Target, the beta subunit of an aromatic-ring-hydroxylating dioxygenase from unclassified Methylosinus (possibly one domain of it): MTSMLVAREGYQPAPIPTPPAELTSRITSFLFFESALLDDWELNEWLSLFDDEGRYQVLPLQYLESSNPKNSLYLVSDDNTRLKTRIRHLLEKSALAEVPRSRTRRIISNIRVLEHKSGIVRVKANFVIYQFRNLQSWEFVGETSYKLRERQGALKILERITRLDHESMASQRRISIIV

Starting minibinder, 72 residues: SEYELTEDEEKLFKEYLKEVIKELEKELGKEIKLSDDDIEFLLKDLVEKKSMSEEEIKNYIRKYVKLVVKNQ

Computed backbone of the complex, before any changes:
């Protein structure tokens, strides 16, 4: 009996990070709801998920954090005002008879709640977005980082940073949707 | 590059925009102002339309400006 209890010397595996289940469920639901809004082209409702101080950014694969983020070469870097203009522009284009709206299907996975402190939740998630238009299709693959603020039981986006895994500027140039 | 407008292309399309705005101001009887962001988004749309005729590009610009004005 006692020999079965001899501890292995010198090894202790690191515990798997386990955020609270209820928080994880709230975050998962929020990200899935966001993705559904975007796929359904409910872009004004999607914009309402942002805090007034919120930012939307898209970065290429070669972006290094050691660079000065304020002066970095972003593919997209929007404050709330510019994001509102972007959303209006996307909706107006789809109203033109000669510019059909893309169909999209977003797959969100590998959701990681990294920190919950002082009413802020930091999250990362992987995505694949399939985009279809004019009998053509392509995809965007990457990771989105979120800074979410809790306000009276609701979540608001303070920061949404999309990092694309594509190495070619050609695929990044075809950004004609929210990614 | 093919993913951006050259300086000459940007200058040309901005001249098309000025011409279209003048036409629409006369037609609508009011001043038309586009924000810098509106202009930037328009120019990005035009990257994919570089090979279109002047008439086709101006027609797109006209539709765009009308929508922006309607939503002001």
């Amino acid at each position: 009996m006692t020999s079965m209890l001899v501890a292995r010397e010198g090894y202790q595996p690191a515990p798997i990070p386990t955020p609270p289940a209820e928080l994880t469920s709230r975050i998962t639901s929020f990200l899935f709801f966001e993705s559904a809004l975007l796929d359904d082209w409910e872009l004004n409702e999607w914009l309402s998920l942002f805090d007034d101080e919120g930012r939307y950014q898209v970065l290429p694969l070669q972006y290094l954090e050691s660079s000065n983020p304020k002066n970095s070469l972003y593919l997209v870097s929007d404050d709330n005002t510019r994001l509102k203009t972007r959303i209006r522009h996307l909706l107006e284009k789809s109203a033109l008879a000669e510019v059909p709206r893309s169909r999209t299907r977003r797959i969100i996975s590998n959701i990681r709640v990294l920190e919950h402190k002082s009413g802020i939740v930091r999250v990362k998630a992987n995505f694949v977005i399939y985009q279809f238009r004019n009998l053509q299709s392509w995809e965007f693959v990457g990771e989105t980082s979120y800074k979410l603020r809790e306000r009276q039981g609701a979540l608001k986006i303070l920061e949404r940073i999309t990092r694309l895994d594509h190495e070619s500027m050609a695929s990044q140039r075809r950004i004609s949707i929210i990614v | 590059s093919e993913y951006e407008l050259t300086e000459d292309e940007e200058k040309l399309f901005k001249e098309y925009l000025k011409e279209v705005i003048k036409e629409l101001e006369k037609e609508l009887g009011k001043e038309i102002k586009l924000s810098d962001d509106d202009i930037e988004f328009l120019l990005k749309d035009l990257v994919e339309k570089k090979s279109m005729s002047e008439e086709e590009i101006k027609n797109y610009i006209r539709k765009y400006v009308k929508l922006v004005v309607k939503n002001q």

Everything below was computed, not measured: the structures are modelled, and each verdict on binding is a prediction drawn from how a model scored the interface.

**Mutant 1: F to N at position 41, L to F at position 67**

F to N at position 41 (helix 2) and L to F at position 67 (helix 3) were computed to be unfavorable together, so the parent sequence stayed as it was. The first swaps a greasy aromatic ring for a small polar side chain; the second replaces a mid-sized greasy side chain with a bulkier aromatic one. Neither the parent nor the mutant had a placement on the target reliable enough to read, so the contacts can't explain the result or say which substitution mattered more.

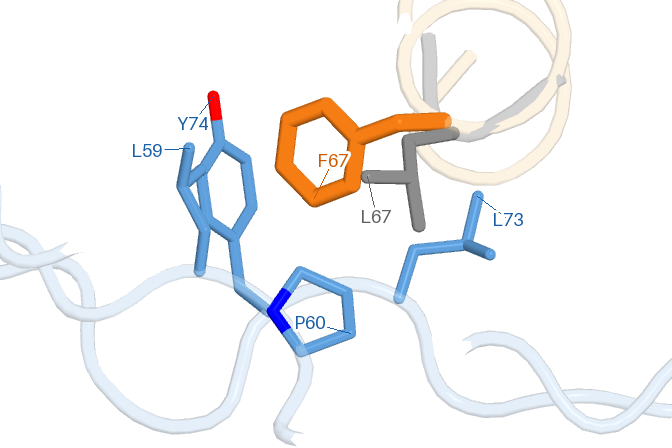
L to F at position 67, with the old side chain in gray, the new one in orange and target residues L59, P60, L73 and Y74 in blue; the old binder is laid onto the new pose. In every panel, a dashed line is a polar contact in that particular model; only those that persist from model to model count as bonds in the text.

**Mutant 2: K to Q at position 44, L to M at position 67**

With K to Q at position 44 (helix 2) and L to M at position 67 (helix 3), predicted binding was improved, and both substitutions were carried forward. The mutant's pose could now be read. The binder's M67 sat against the target's E92 and L96, while Q44 made only slight contact with R82 and R174. Losing a positive charge next to two target arginines probably helped, though the parent had no dependable pose for comparison and the two changes weren't separated.

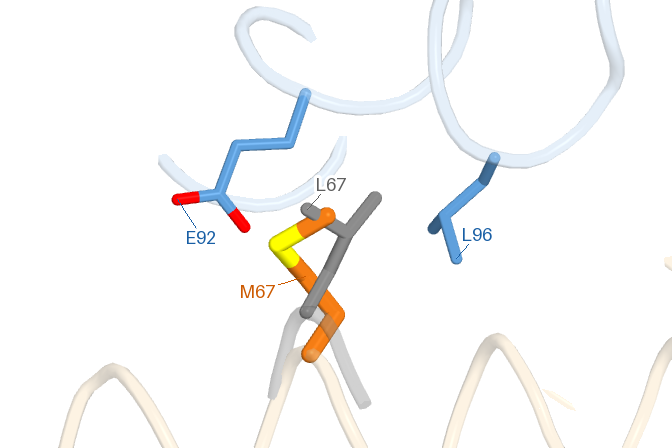
L to M at position 67, shown with target residues E92 and L96.

**Mutant 3: Y to D at position 3, E to D at position 40**

Y to D at position 3, in a loop near the binder's start, and E to D at position 40 in helix 2 were together expected to make a much stronger binder. Both joined the parent sequence. Y3 had lightly touched the target's M169, A170 and S171; D3 lightly touched A170, R173 and R174 instead, and a negative charge is a natural neighbor for arginines. Position 40 kept its salt bridge to R82 with a side chain one carbon shorter. Elsewhere, the binder's E48 lost its salt bridge with R174. These modest contact changes don't fully account for so large a gain, and the credit can't be divided.

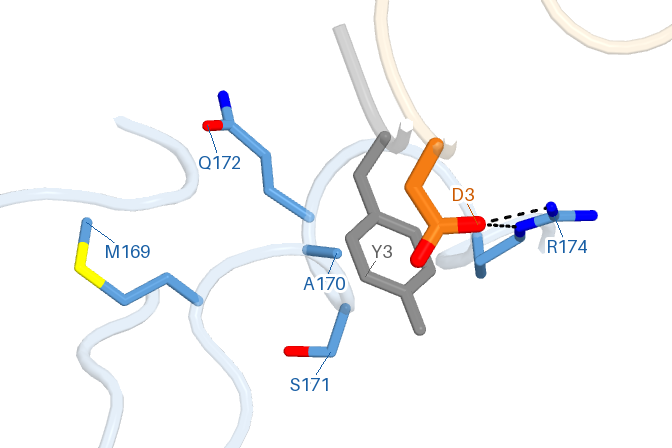
Y to D at position 3, shown with target residues M169, A170, S171, Q172 and R174.

**Mutant 4: M to I at position 67, Q to R at position 72**

The pair M to I at position 67 (helix 3) and Q to R at position 72 (the loop at the binder's end) was predicted to be advantageous, and both were kept. M67 had packed against the target's R88, E92 and L96; I67 packed against E92, A95 and L96. Q72 had no lasting contact, whereas R72 formed a salt bridge with E92 and lay along R88, despite the like charges there. The binder's Y64 also gained hydrogen bonds to H89 and E92, while D45 lost its packing on H89 and N71 lost its contacts with R88 and E92. The new opposite-charge pair with E92 is a likely contributor, but not an isolated one.

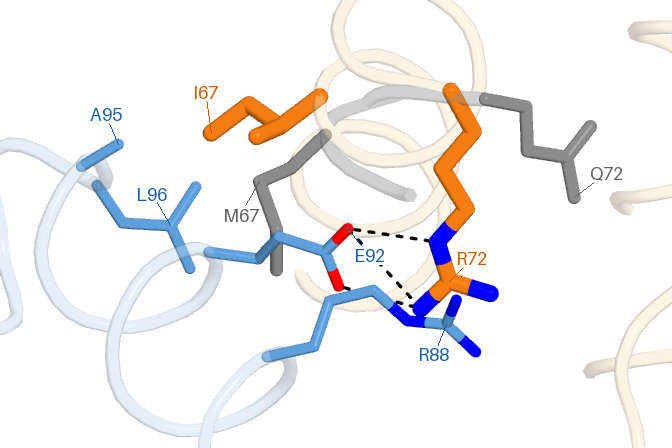
M to I at position 67 and Q to R at position 72, shown with target residues R88, E92, A95 and L96; the old binder is laid onto the new pose.

**Mutant 5: D to L at position 40, F to Y at position 41**

D to L at position 40 and F to Y at position 41, neighbors in helix 2, were predicted to be severely damaging, and neither was kept. In the parent sequence, D40 held a salt bridge with the target's R82. F41 packed among R82, T85, R86 and H89, and its backbone hydrogen-bonded to H89. The mutant had no trustworthy pose, so its new contacts are unknown. Leucine can't pair with an arginine's charge, which probably hurt; how much the added hydroxyl of tyrosine contributed is unclear.

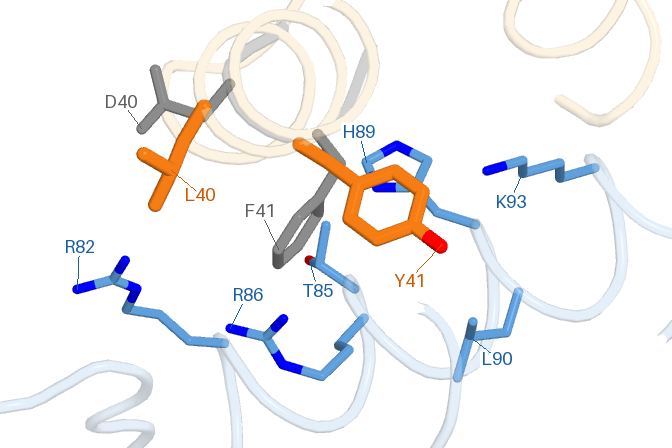
D to L at position 40 and F to Y at position 41, shown with target residues R82, T85, R86, H89, L90 and K93.

**Mutant 6: D to M at position 37, F to Y at position 41**

For D to M at position 37 and F to Y at position 41, both in helix 2, the predicted effect was strongly negative. The parent sequence was unchanged. D37 had packed on the target's R82 and T85 and formed a salt bridge with R82, so it shared that arginine with D40. Methionine is uncharged and would give up that pairing, a plausible reason for the drop. F to Y at position 41 had now appeared in two poor mutants, each time beside the loss of an aspartate, so its own effect remained open.

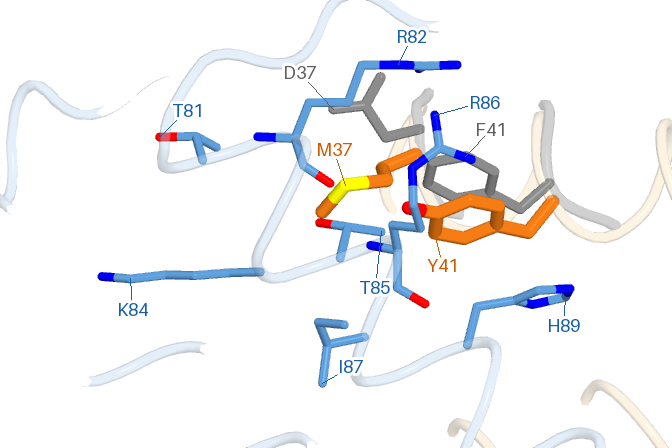
D to M at position 37 and F to Y at position 41, shown with target residues T81, R82, K84, T85, R86, I87 and H89; the mutant is laid onto the earlier design's pose.

**Mutant 7: L to E at position 42, Y to E at position 60**

L to E at position 42 (helix 2) and Y to E at position 60 (helix 3) were expected to give a far weaker binder, and both were dropped. L42 had only grazed the target's H89, while Y60 packed on L96. Putting a charge where an aromatic ring met a leucine is poor chemistry, which may explain part of the loss. L42's slight contact explains little by itself, and the mutant's pose was too uncertain to show more.

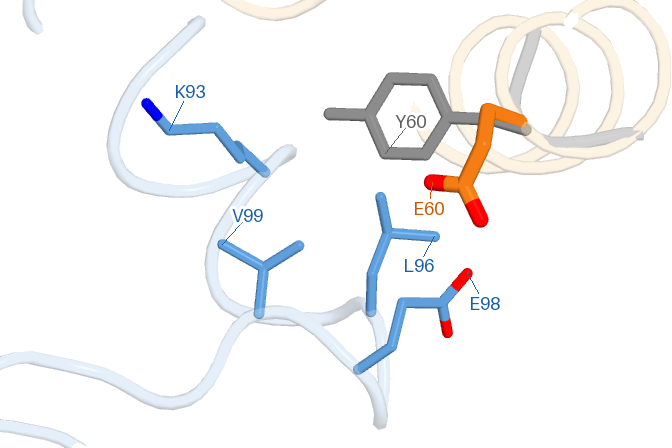
Y to E at position 60, shown with target residues K93, L96, E98 and V99; the mutant is laid onto the earlier design's pose.

**Mutant 8: K to L at position 63, R to A at position 72**

Predicted binding was greatly reduced by K to L at position 63 (helix 3) combined with R to A at position 72 (the end loop). The parent sequence stood. K63 had a salt bridge with the target's E98, and R72 had one with E92 as well as packing on R88. Both replacements are uncharged, so neither acidic target residue would keep its partner at these positions. That is the likeliest reason, although no reliable pose emerged for the mutant.

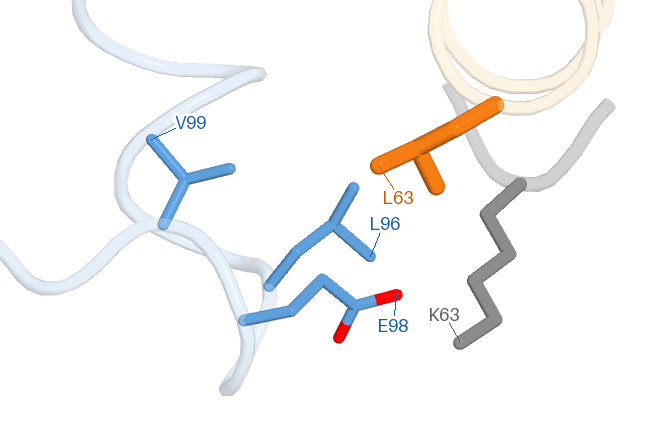
K to L at position 63, shown with target residues L96, E98 and V99.

**Mutant 9: F to Q at position 41, I to L at position 67**

F to Q at position 41 (helix 2) and I to L at position 67 (helix 3) were computed to be highly unfavorable, and neither was adopted. F41 still packed among the target's R82, T85, R86 and H89, and I67 against E92, A95 and L96. Glutamine is polar and has no ring, so it is a weak substitute for phenylalanine in that setting. I to L is a much milder change, but it wasn't tested alone, and the mutant's pose couldn't be trusted.

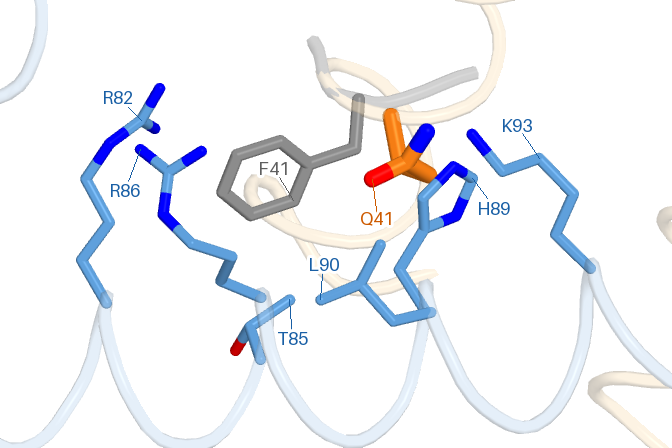
F to Q at position 41, shown with target residues R82, T85, R86, H89, L90 and K93; the mutant is laid onto the earlier design's pose.

**Mutant 10: Q to E at position 44, V to A at position 68**

Q to E at position 44 (helix 2) and V to A at position 68 (helix 3) were predicted to be advantageous together, and both entered the parent sequence. Q44 had lightly touched the target's R82; at E44, the backbone hydrogen-bonded to R174. A negative side chain also suits a neighborhood rich in arginine, which may have helped. Position 68 made the same slight contact with E92 before and after, so its contacts suggest no benefit. Y64 lost its packing on K93.

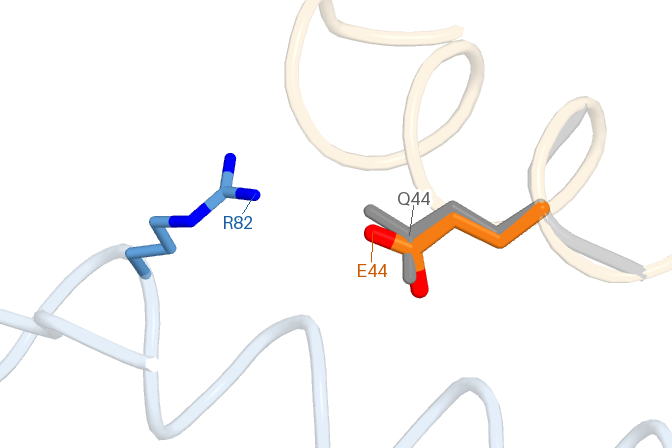
Q to E at position 44, shown with target residue R82.

**Mutant 11: D to S at position 37, E to K at position 48**

D to S at position 37 and E to K at position 48, both in helix 2, were predicted to be very damaging, so the parent sequence was retained. S37 still touched T85 and hydrogen-bonded to R82, but the salt bridge to that arginine was gone. E48 had just brushed the target's R174; K48 packed on it and came near R133, another positive charge. Both substitutions made the binder less negative beside target arginines, which probably explains the direction of the result.

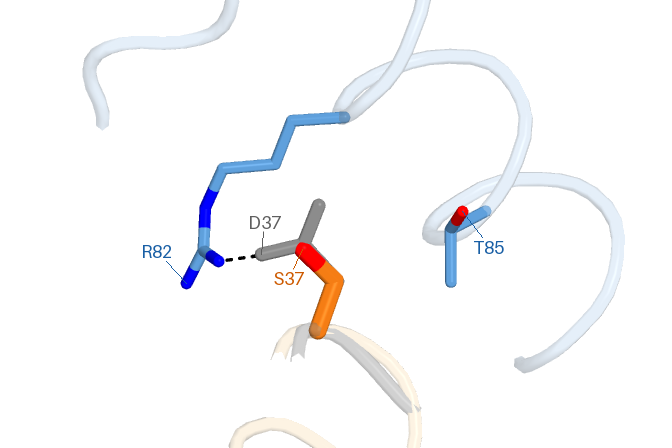
D to S at position 37, shown with target residues R82 and T85.

**Mutant 12: F to W at position 41, I to L at position 67**

With F to W at position 41 (helix 2) and I to L at position 67 (helix 3), the mutant was expected to be a much weaker binder, and neither change was kept. Tryptophan is aromatic too, but larger than the phenylalanine that packed among R82, T85, R86 and H89. Its size may have been the problem, though there was no dependable pose to confirm it. I to L was again present, so its share is unknown.

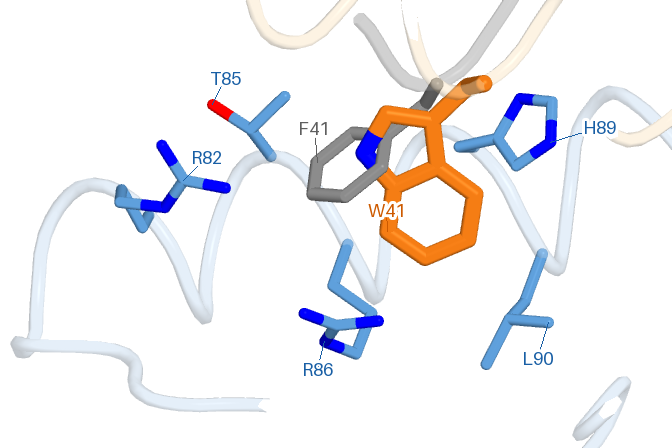
F to W at position 41, shown with target residues R82, T85, R86, H89 and L90.

**Mutant 13: D to N at position 3, I to A at position 67**

D to N at position 3 (the early loop) and I to A at position 67 (helix 3) were computed to be unfavorable, and the parent sequence was kept. N3 lost the charge and the light touch on A170, keeping only a faint contact with R174. A67 no longer reached the target's A95 and made only slight contact with E92 and L96, while Y64 stopped packing on E92. Alanine's small size offers less greasy surface, a likely part of the loss.

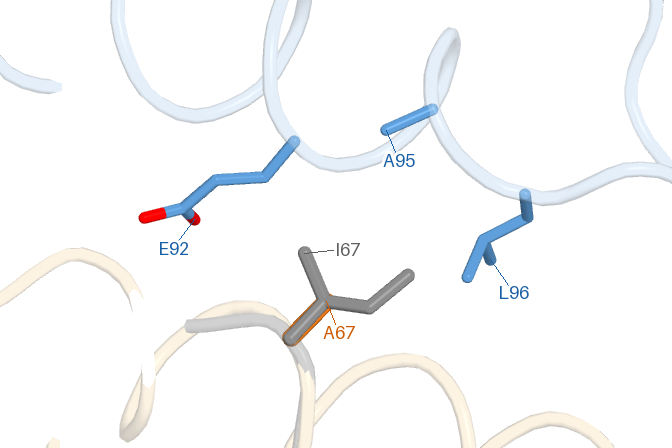
I to A at position 67, shown with target residues E92, A95 and L96.

**Mutant 14: F to L at position 41, E to D at position 44**

Predicted binding was reduced by F to L at position 41 and E to D at position 44, both in helix 2, and neither was carried forward. L41 still packed on T85, R86 and H89, but it lost R82 and the backbone hydrogen bond to H89. D44 exchanged its backbone hydrogen bond to R174 for a salt bridge with the same residue. Since position 44 kept a partner, the loss of the aromatic ring looks the likelier cause, though this is not proven.

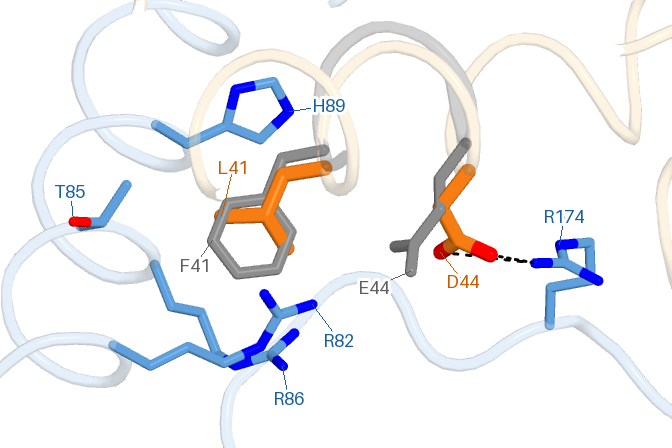
F to L at position 41 and E to D at position 44, shown with target residues R82, T85, R86, H89 and R174.

**Mutant 15: S to A at position 35, L to V at position 42**

S to A at position 35 (a loop) and L to V at position 42 (helix 2) had a negative predicted effect, and the parent sequence remained in place. S35 had lightly touched the target's T85, and A35 had no lasting contact. V42 kept the same faint contact with H89 as L42. These differences are too small to explain the result convincingly.

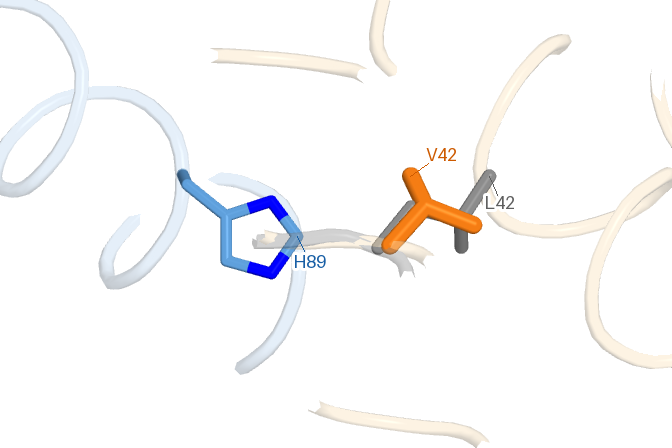
L to V at position 42, shown with target residue H89.

The best design overall was therefore the parent sequence from mutant 10, predicted to be a far stronger binder than the starting one: SEDELTEDEEKLFKEYLKEVIKELEKELGKEIKLSDDDIDFLLEDLVEKKSMSEEEIKNYIRKYVKIAVKNR

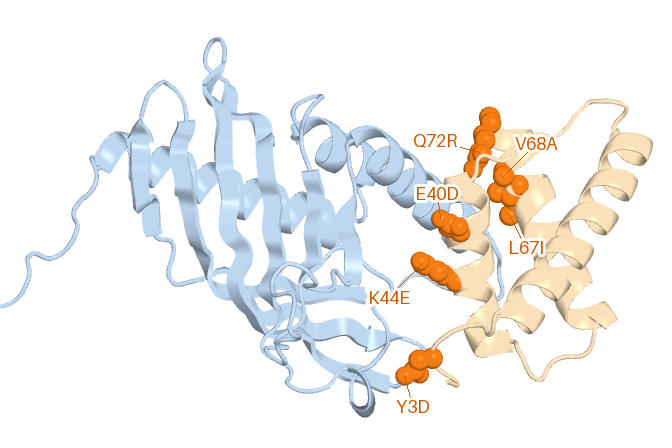
The whole final complex, with the target in pale blue, the binder in pale orange and the side chains that differ from the start as orange spheres.

**What this target wants from a binder**

The predictions favor a negatively charged helix 2 facing the target's arginines. D37 and D40 both pair with R82, and every uncharged replacement tried there came out much worse, always alongside another change. Position 44 improved in going from K to Q and then to E, again in company. D38 pairs with R88 and D45 with K93 in the final model, but neither was tested.

Within that charged surface, position 41 appears to need phenylalanine. N, Q, Y, W and L all appeared in mutants predicted to be worse, which fits a need for a greasy aromatic ring of that size, though none was tried alone.

On helix 3, position 67 seems to suit a mid-sized greasy side chain against E92, A95 and L96. M and then I came with gains, A and F with losses, and L remains unresolved. Y60 against L96 also looks worth keeping.

The target's acidic residues call for the opposite charge: K63 for E98 and R72 for E92. What to avoid, on these predictions, is adding positive charge to helix 2, removing the charged partners, or putting polar or poorly sized side chains at position 41.